Biochemist: The target is a SnoaL-like protein from Microbacterium agarici, possibly just one domain of it: MEINLPSDCGNAPRTIIVGEFVAKWAQGESDAVAEWLADEARWSIVGEGTHLGPRGSREAIPRITAERLDVLSIVAHGRFASCDGYLEAGTTRIAFSHVFRFAGASKSAKVAELRTYLVQTS

The starting binder is an antibody Fv: VH: EVQLLESGGGLVRPGGSLRLSCAASEFTFDDYEMVWVRQAPGKGLEWVSAISYDGSNTYYADSVKSRFTISRDNSKNTLYLQMNSLRAEDTAVYYCARDKGPRSDASDLWGRGTLVTVSS VL: QSVLTQPPSVSAAPGQKVAVSCSGSSSNIGGTYVSWYQQLPGTAPKLLIYDNKPASSGIPDRFSGSKSGTSATLGITGLQTGDEADYYCGTSTVLPRQEVFGGGTRLTVL

Predicted structure:
Amino acid sequence: MEINLPSDCGNAPRTIIVGEFVAKWAQGESDAVAEWLADEARWSIVGEGTHLGPRGSREAIPRITAERLDVLSIVAHGRFASCDGYLEAGTTRIAFSHVFRFAGASKSAKVAELRTYLVQTS
Amino acid sequence: EVQLLESGGGLVRPGGSLRLSCAASEFTFDDYEMVWVRQAPGKGLEWVSAISYDGSNTYYADSVKSRFTISRDNSKNTLYLQMNSLRAEDTAVYYCARDKGPRSDASDLWGRGTLVTVSS
Amino acid sequence: QSVLTQPPSVSAAPGQKVAVSCSGSSSNIGGTYVSWYQQLPGTAPKLLIYDNKPASSGIPDRFSGSKSGTSATLGITGLQTGDEADYYCGTSTVLPRQEVFGGGTRLTVL
Repeated sequence: MEINLPSDCGNAPRTIIVGEFVAKWAQGESDAVAEWLADEARWSIVGEGTHLGPRGSREAIPRITAERLDVLSIVAHGRFASCDGYLEAGTTRIAFSHVFRFAGASKSAKVAELRTYLVQTS
Repeated sequence: EVQLLESGGGLVRPGGSLRLSCAASEFTFDDYEMVWVRQAPGKGLEWVSAISYDGSNTYYADSVKSRFTISRDNSKNTLYLQMNSLRAEDTAVYYCARDKGPRSDASDLWGRGTLVTVSS
Repeated sequence: QSVLTQPPSVSAAPGQKVAVSCSGSSSNIGGTYVSWYQQLPGTAPKLLIYDNKPASSGIPDRFSGSKSGTSATLGITGLQTGDEADYYCGTSTVLPRQEVFGGGTRLTVL
């Protein structure tokens, strides 16, 4: 998979964590993603379903068999973060946005809530 | 050997209800998403419904939405399909199947099916 | 109408080869893995091909898959009379989650 992360979002620990999380998510590495989820995490794929706890990652990874991830932006503030971008497989393109709520403001806090918005653009 | 065994099929009148069961054996049932697929006599395969490994998310084909309810009991290794407001077009063999894994909705284990006939 | 389009039938002689096509869209085949199922007369479907390869070690290498754009193809070489069956392509939609099948192709070995 080709992975393109934004270069202008800084080096804050939470920005780096979100970049790694979304890259593992795009690659379908559910075990790696699960390591960041709190025990009672709620991960909503908006309009499709809500996946609970670290095991919920097994169903929250993308259905698209992407060859390319482009992350356009990563924004973090306090216990919140967001990112957006595209997944591509051949002529199929999915735009995404993730909105994270961490369990606390510390850099080691796990994800307590995550909302993922997906839109097919081609 | 790993197995899925459907039961509960039969003859029912239009507007009636029926509950299908699928007993699983020889694999860790709660590791897998489960599906129902049906096949009308002389016709092709039609996906009906799917349920997540822990039962927390359910998915339905538009043709059965609101009338059918998929569920599972992981302590009994059993998948269910509650079918209400049955119509003649619901007449089919209903297969229970196991999905292969994450990113894959391919069904790698199938039961032998149970026949549901909806007729006046 | 099936979401995925397959020819209703194909035929070839024993020992020959045949291809079964499956046409979809960017909403399904274009962005997801494709599966192929064999249904022998009077039996349940069996997963034959997943991601263009035999789904298990019990399936002969003479069965193969390929995918180009929004279309998939099942290839069968060295045809045997025991290969007479209905063949279905399957996949999921990218969004929302729906599982879809082709209408099926009846293979006759003449």

Where does it sit?

Structural biologist: VH meets the target's strand around Thr50 and the helix carrying Arg55 and Glu59. VL covers a hydrophobic patch at Ile94 and Leu118, and both chains reach the loop from Ile61 to Thr65. All structures and outcomes here come from computation, not experiment.

Numbering is sequential along each chain. Binder residues carry VH or VL, and unmarked ones are the target's. Each variant is compared with the reference, the best design so far.

Biochemist: VH Ser56, in CDR-H2, grazes Thr50. What happens to binding in the VH S56N variant?

Structural biologist: It is predicted to go up, so this becomes the reference. Asparagine brushes Leu52, a contact too faint to explain the gain.

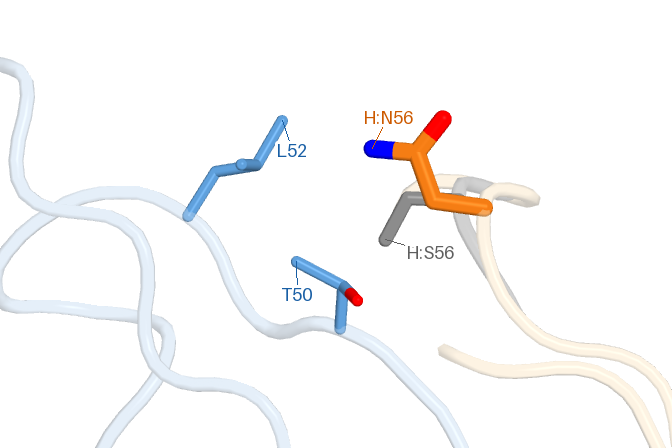
VH S56N near Thr50 and Leu52, with the old side chain gray, the new one orange and target residues blue. Throughout, dashed lines are the polar contacts of just the one model drawn; the text follows the consensus of the predictions, so the two can differ.

Biochemist: VH Arg103 in CDR-H3 hydrogen-bonds to the Ala26 backbone, and VL Tyr33 in CDR-L1 rests on Thr65. Briefly: VH R103L + VL Y33E and binding?

Structural biologist: The pair greatly impairs it in the model. Leucine lies against Gly28 and Ile61, and glutamate bonds to Thr65, but VL Gly31 loses a bond there. Leucine cannot replace arginine's side-chain hydrogen bonding, though either edit could be responsible.

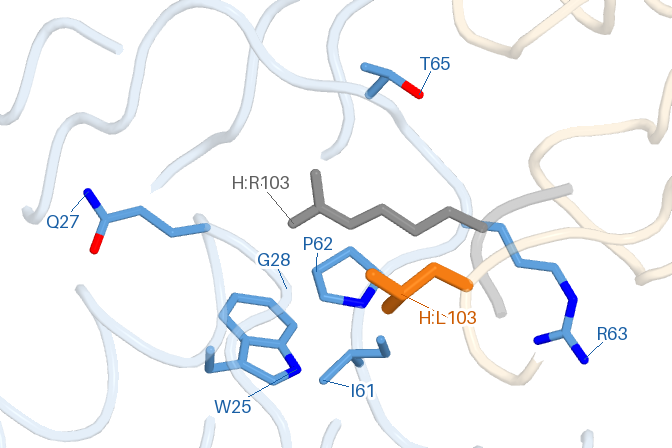
VH R103L near Gly28, Ile61 and Pro62.

Biochemist: The backbone of VL Gly31, in CDR-L1, hydrogen-bonds to Thr65. Should I prioritize VL G31A when choosing which binders to make?

Structural biologist: No particular reason; predicted binding is about unchanged. The bonds survive and the methyl meets Thr92, but VH loosens its hold on Arg58 and Ile61, perhaps offsetting that.

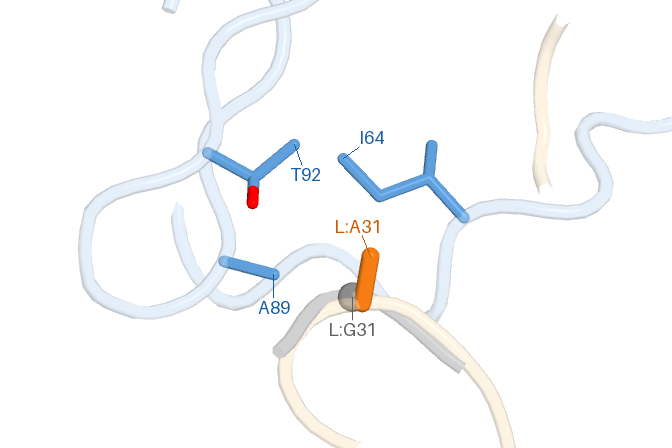
VL G31A beside Ile64, Ala89 and Thr92.

Biochemist: VH Glu33, in CDR-H1, sits near the like-charged Glu59. Relative to the reference, is VH E33Y a tighter or a looser binder?

Structural biologist: Much looser, by prediction. Tyrosine removes the repulsion and bonds to Glu59, yet contacts with Arg58, Thr65 and Ile94 disappear across both chains. The bulky ring may shift the whole Fv.

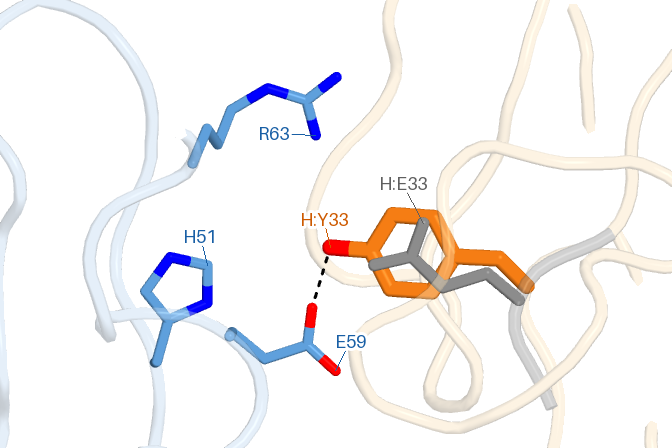
VH E33Y among His51, Glu59 and Arg63.

Biochemist: VH Ser52 skims Glu59, and VL Ser27 skims Gln120. What happens to binding with VH S52R + VL S27A?

Structural biologist: It likely goes far down. Arginine forms a salt bridge with Glu59 and takes over VH Asn57's bond to His51, while VL Leu95 leaves Ile94. Alanine still only skims Gln120. I suspect crowding by arginine, but the edits aren't separated.

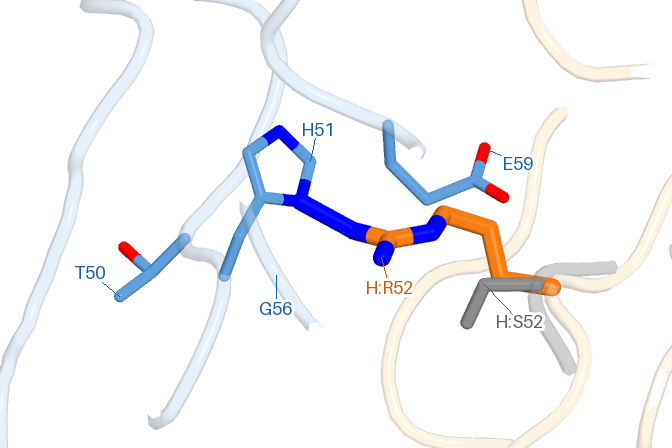
VH S52R near His51 and Glu59.

Biochemist: In CDR-L3, VL Ser92 lightly touches Arg63, and VL Leu95 nestles against Ile94, Leu118 and Val119. Briefly: VL S92N + L95R and binding?

Structural biologist: They are predicted to impair it severely. Asparagine bonds to Arg63, and arginine pairs with Glu48, keeping Leu118 but abandoning Ile94. A charge plausibly suits this hydrophobic patch poorly, although asparagine may contribute.

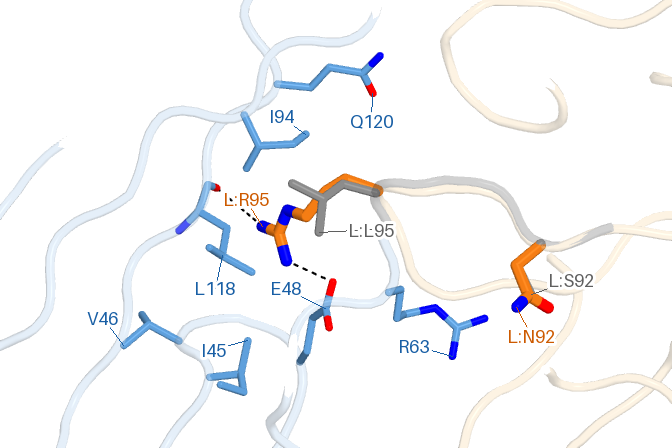
VL S92N + L95R with Glu48, Arg63, Ile94 and Leu118.

Biochemist: Next door, VL Val94 leans on Ile94. Should I prioritize VL V94F?

Structural biologist: No, deprioritize it; computed binding falls. The ring also reaches Arg63, Ile64 and Thr92, but VL Gly31 and VL Tyr33 lose contacts with Thr65. It may be large enough to nudge CDR-L1 away.

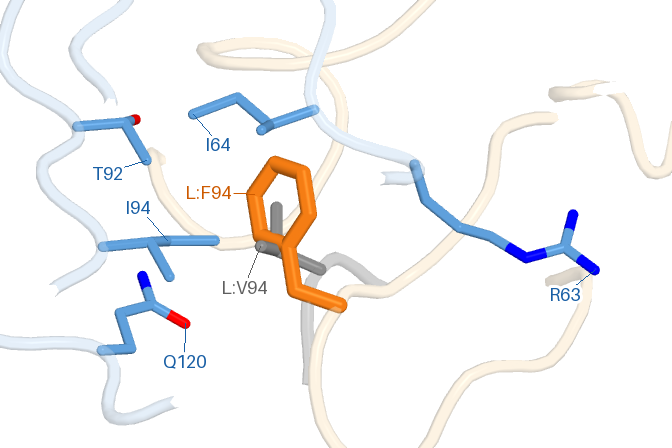
VL V94F among Arg63, Ile64, Thr92 and Ile94.

Biochemist: VL Thr93 grazes Arg63, while VL Gln98 has no lasting target contact. Is VL T93G + Q98R tighter or looser than the reference?

Structural biologist: Far looser in the model. Neither new residue holds the target, and contacts with Thr65 and Arg58 are lost, though VL Arg97 gains a salt bridge to Glu59. The effect looks indirect, perhaps through a reshaped CDR-L3.

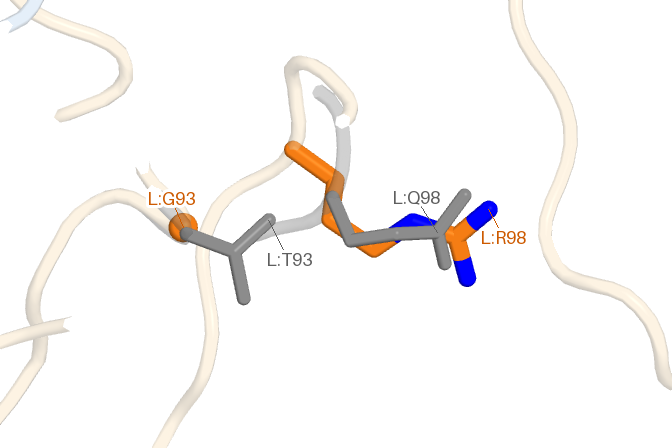
VL T93G + Q98R, with no target residue near enough to draw.

Biochemist: VH Pro102, in CDR-H3, rests against Ile61, and VL Gly31 holds Thr65 through its backbone. What happens to binding with VH P102V + VL G31D?

Structural biologist: It likely drops sharply. The complex cannot be modelled reliably, so there are no new contacts to interpret.

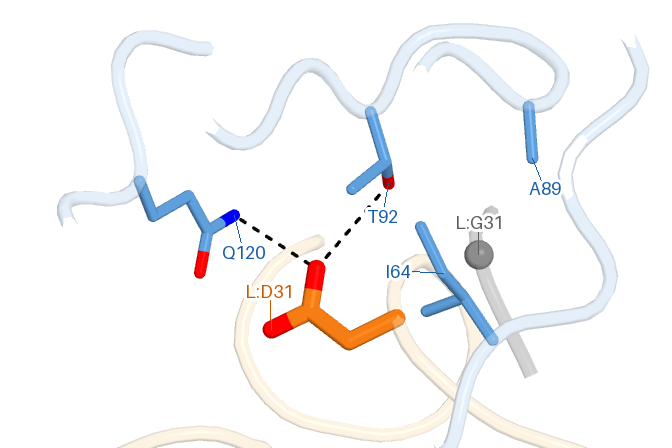
VL G31D near Ile64, Ala89 and Thr92.

Biochemist: VH Tyr53 lies against Arg55 and Glu59, its backbone bonding to the latter, and VL Tyr33 covers Thr65. Briefly: VH Y53H + VL Y33I and binding?

Structural biologist: The pair is predicted to improve it and becomes the reference. Histidine keeps those contacts and adds a side-chain hydrogen bond to Glu59, while isoleucine still covers Thr65. A compact donor may suit that carboxylate, but neither edit can take sole credit.

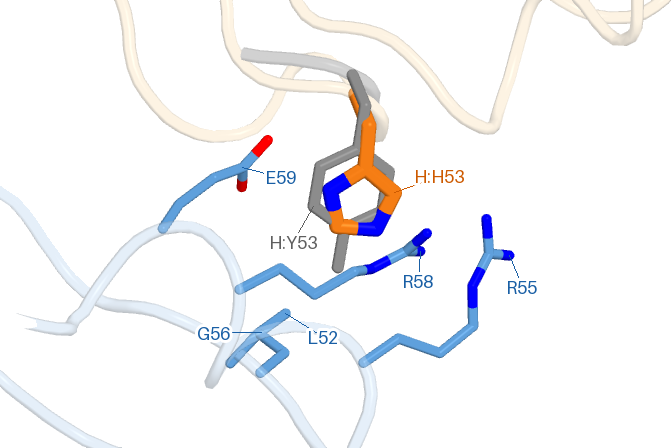
VH Y53H beside Arg55 and Glu59.

Biochemist: VH Asn56 brushes Thr50 and Leu52, and VL Gly31 still bonds to Thr65. Should I prioritize VH N56E + VL G31A?

Structural biologist: No particular reason; expected binding is about the same. Glutamate settles against Leu52, and alanine against Thr92. These added contacts apparently count for little.

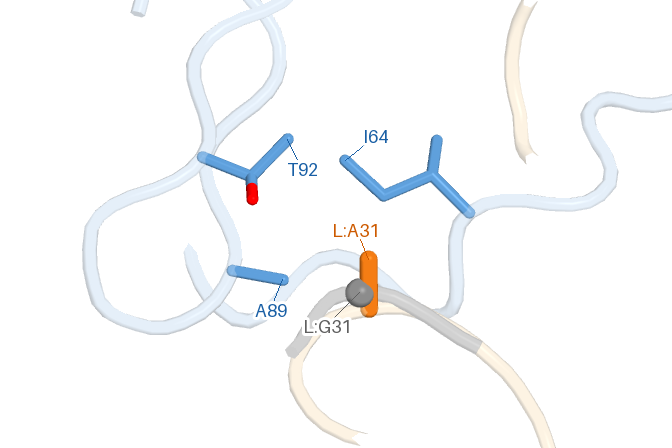
VL G31A, from the paired variant, near Ile64 and Thr92.

Biochemist: Take VL G31A alone on this reference, at that same Thr65 contact. Tighter or looser?

Structural biologist: Neither; predicted affinity roughly matches the reference. Alanine again keeps the bonds and touches Thr92, while VL Val94 gains Ile64. This suggests VH N56E was close to neutral too.

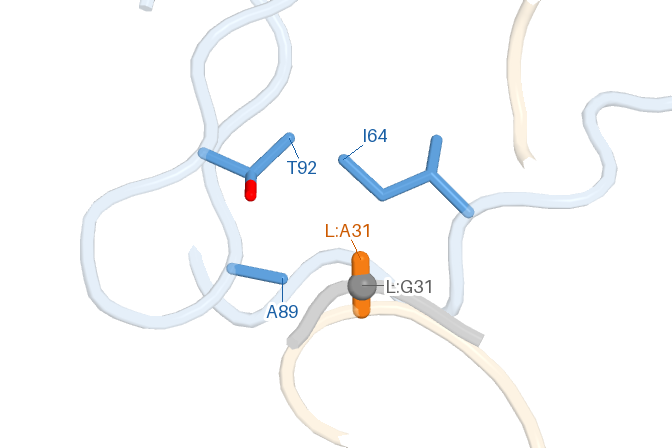
VL G31A with Ile64, Ala89 and Thr92.

Biochemist: VL Pro96, in CDR-L3, only skims Glu48, and VL Gly31 holds Thr65. What happens to binding with VL G31A + P96A?

Structural biologist: It likely goes up, and both edits enter the reference. The backbone of VL Ala96 now hydrogen-bonds to Arg63, and VL Ser92 closes on that residue too, although VH loses bonds to His51 and Ala26. Since VL G31A alone changed little, VL P96A seems decisive, at least alongside it. Removing the proline ring may let the loop fit around Arg63.

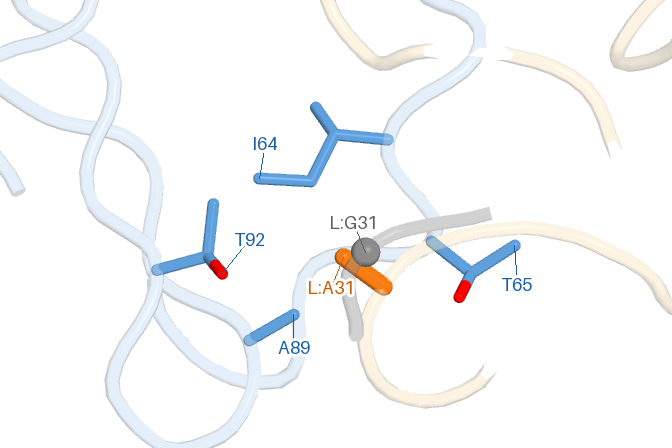
VL G31A, from the variant with VL P96A, beside Thr65 and Thr92.

Biochemist: VH Asn57 lies against Gly49 and bonds to the Thr50 backbone, while VH Ser104 grazes Arg63. Briefly: VH N57S + S104G and binding?

Structural biologist: They impair it, by prediction. Serine keeps the bond but loses Gly49, glycine still grazes Arg63, and VH Pro102 moves from Ile61 to Ser30. Thinner packing or a floppier CDR-H3 could be the cause.

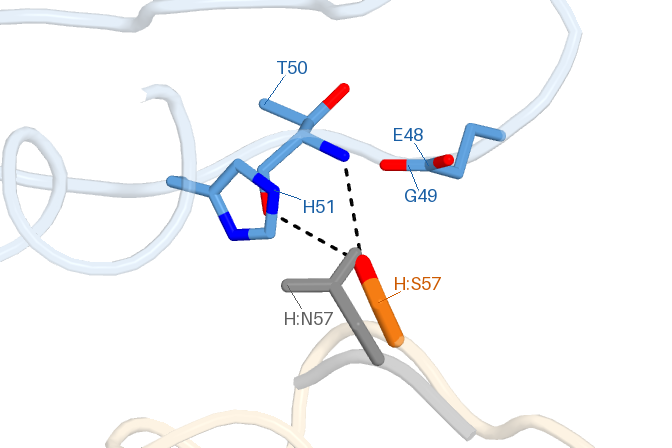
VH N57S near Gly49 and Thr50.

Biochemist: VL Gly30 just reaches Ala89, and VL Ser92 presses against Arg63. Should I prioritize VL G30E + S92G?

Structural biologist: No particular reason; modelled binding is about level. Glutamate meets Gly90, and glycine lets go of Arg63. Gains elsewhere, including a salt bridge from VH Asp31 to Arg58, may balance losses at Ile61 and Thr65.

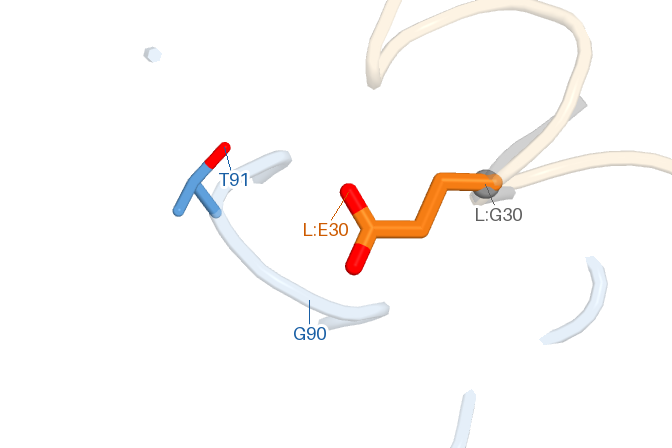
VL G30E beside Gly90 and Thr91.

Biochemist: VH Ser52 skims Glu59, while VL Ala31 bonds to Thr65 and touches Thr92. Is VH S52H + VL A31Y tighter or looser?

Structural biologist: Predicted to be much looser, with no trustworthy placement on the target. Both edits enlarge small residues, so crowding is possible, but that is a guess.

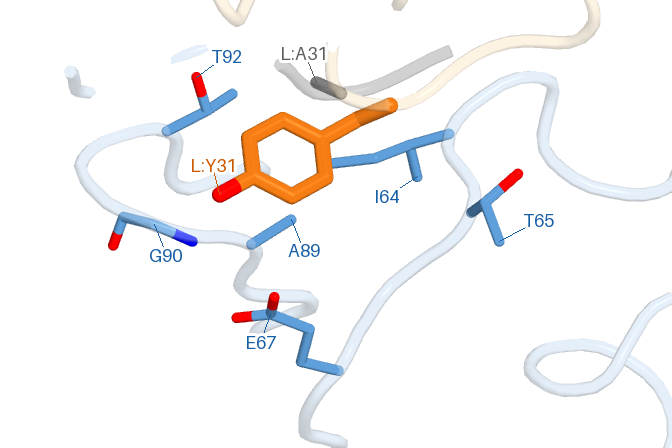
VL A31Y near Thr65, Glu67 and Thr92.

Biochemist: VH Asp54 sits near the like-charged Glu59, and VL Ala31 has those same contacts. What happens to binding with VH D54V + VL A31Y?

Structural biologist: It likely falls steeply. Valine just brushes Leu52. Tyrosine bonds to Glu67 and Gly90, but VL Ser26 loses its bonds to Thr91 and Thr92, and VH Asp30 its bond to Arg55. Both variants with this tyrosine fare badly, suggesting it is too large, though it never appears alone.

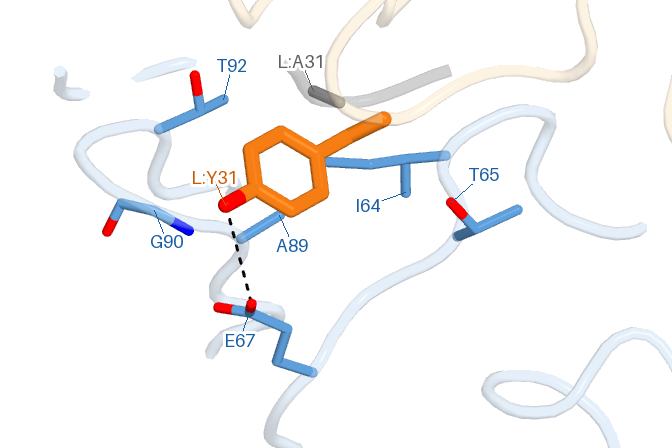
VL A31Y among Thr65, Glu67, Ala89 and Gly90.

Biochemist: Which design is best overall?

Structural biologist: The one carrying VH Y53H + S56N and VL G31A + Y33I + P96A. Its predicted binding is far better than the starting design's, and its interface is modelled with confidence: VH: EVQLLESGGGLVRPGGSLRLSCAASEFTFDDYEMVWVRQAPGKGLEWVSAISHDGNNTYYADSVKSRFTISRDNSKNTLYLQMNSLRAEDTAVYYCARDKGPRSDASDLWGRGTLVTVSS VL: QSVLTQPPSVSAAPGQKVAVSCSGSSSNIGATIVSWYQQLPGTAPKLLIYDNKPASSGIPDRFSGSKSGTSATLGITGLQTGDEADYYCGTSTVLARQEVFGGGTRLTVL

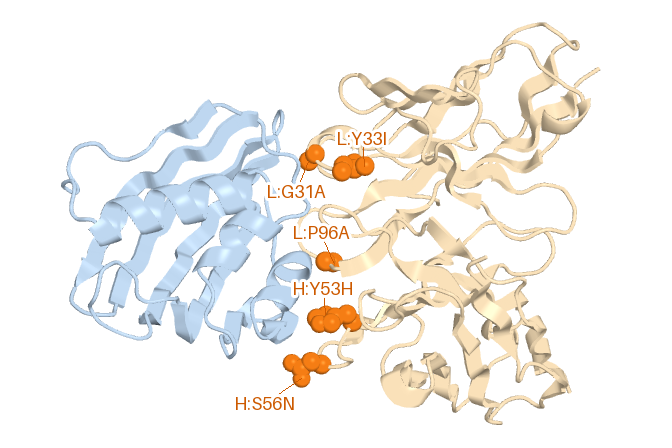
The final complex, with the target pale blue, the binder pale orange and the changed side chains as orange spheres.

Biochemist: So what does this target want from a binder?

Structural biologist: The predictions favor a close fit around Arg63, with a salt bridge from VH Asp105 and backbone bonds from CDR-L3, where alanine appears preferable to proline at VL 96. The Ile94 and Leu118 patch suits moderate aliphatic side chains, as in VL Val94 and VL Leu95. Thr65 is held by the backbone of a small residue at VL 31, glycine or alanine, with isoleucine at VL 33 covering it.

On the VH side, the favored design offers Asp31 to Arg55, His53 as a hydrogen-bonding ring for Glu59, Asn56 and Asn57 to the Thr50 backbone, and Arg103 to backbone groups further along the site.

The predictions argue against aromatic bulk at VH 33 and VL 94. Less certainly, because those edits came in pairs, they discourage large residues at VH 52 and VL 31 and a charge at VL 95. Adding a salt bridge or removing a repulsion is not enough when established contacts are lost along the way.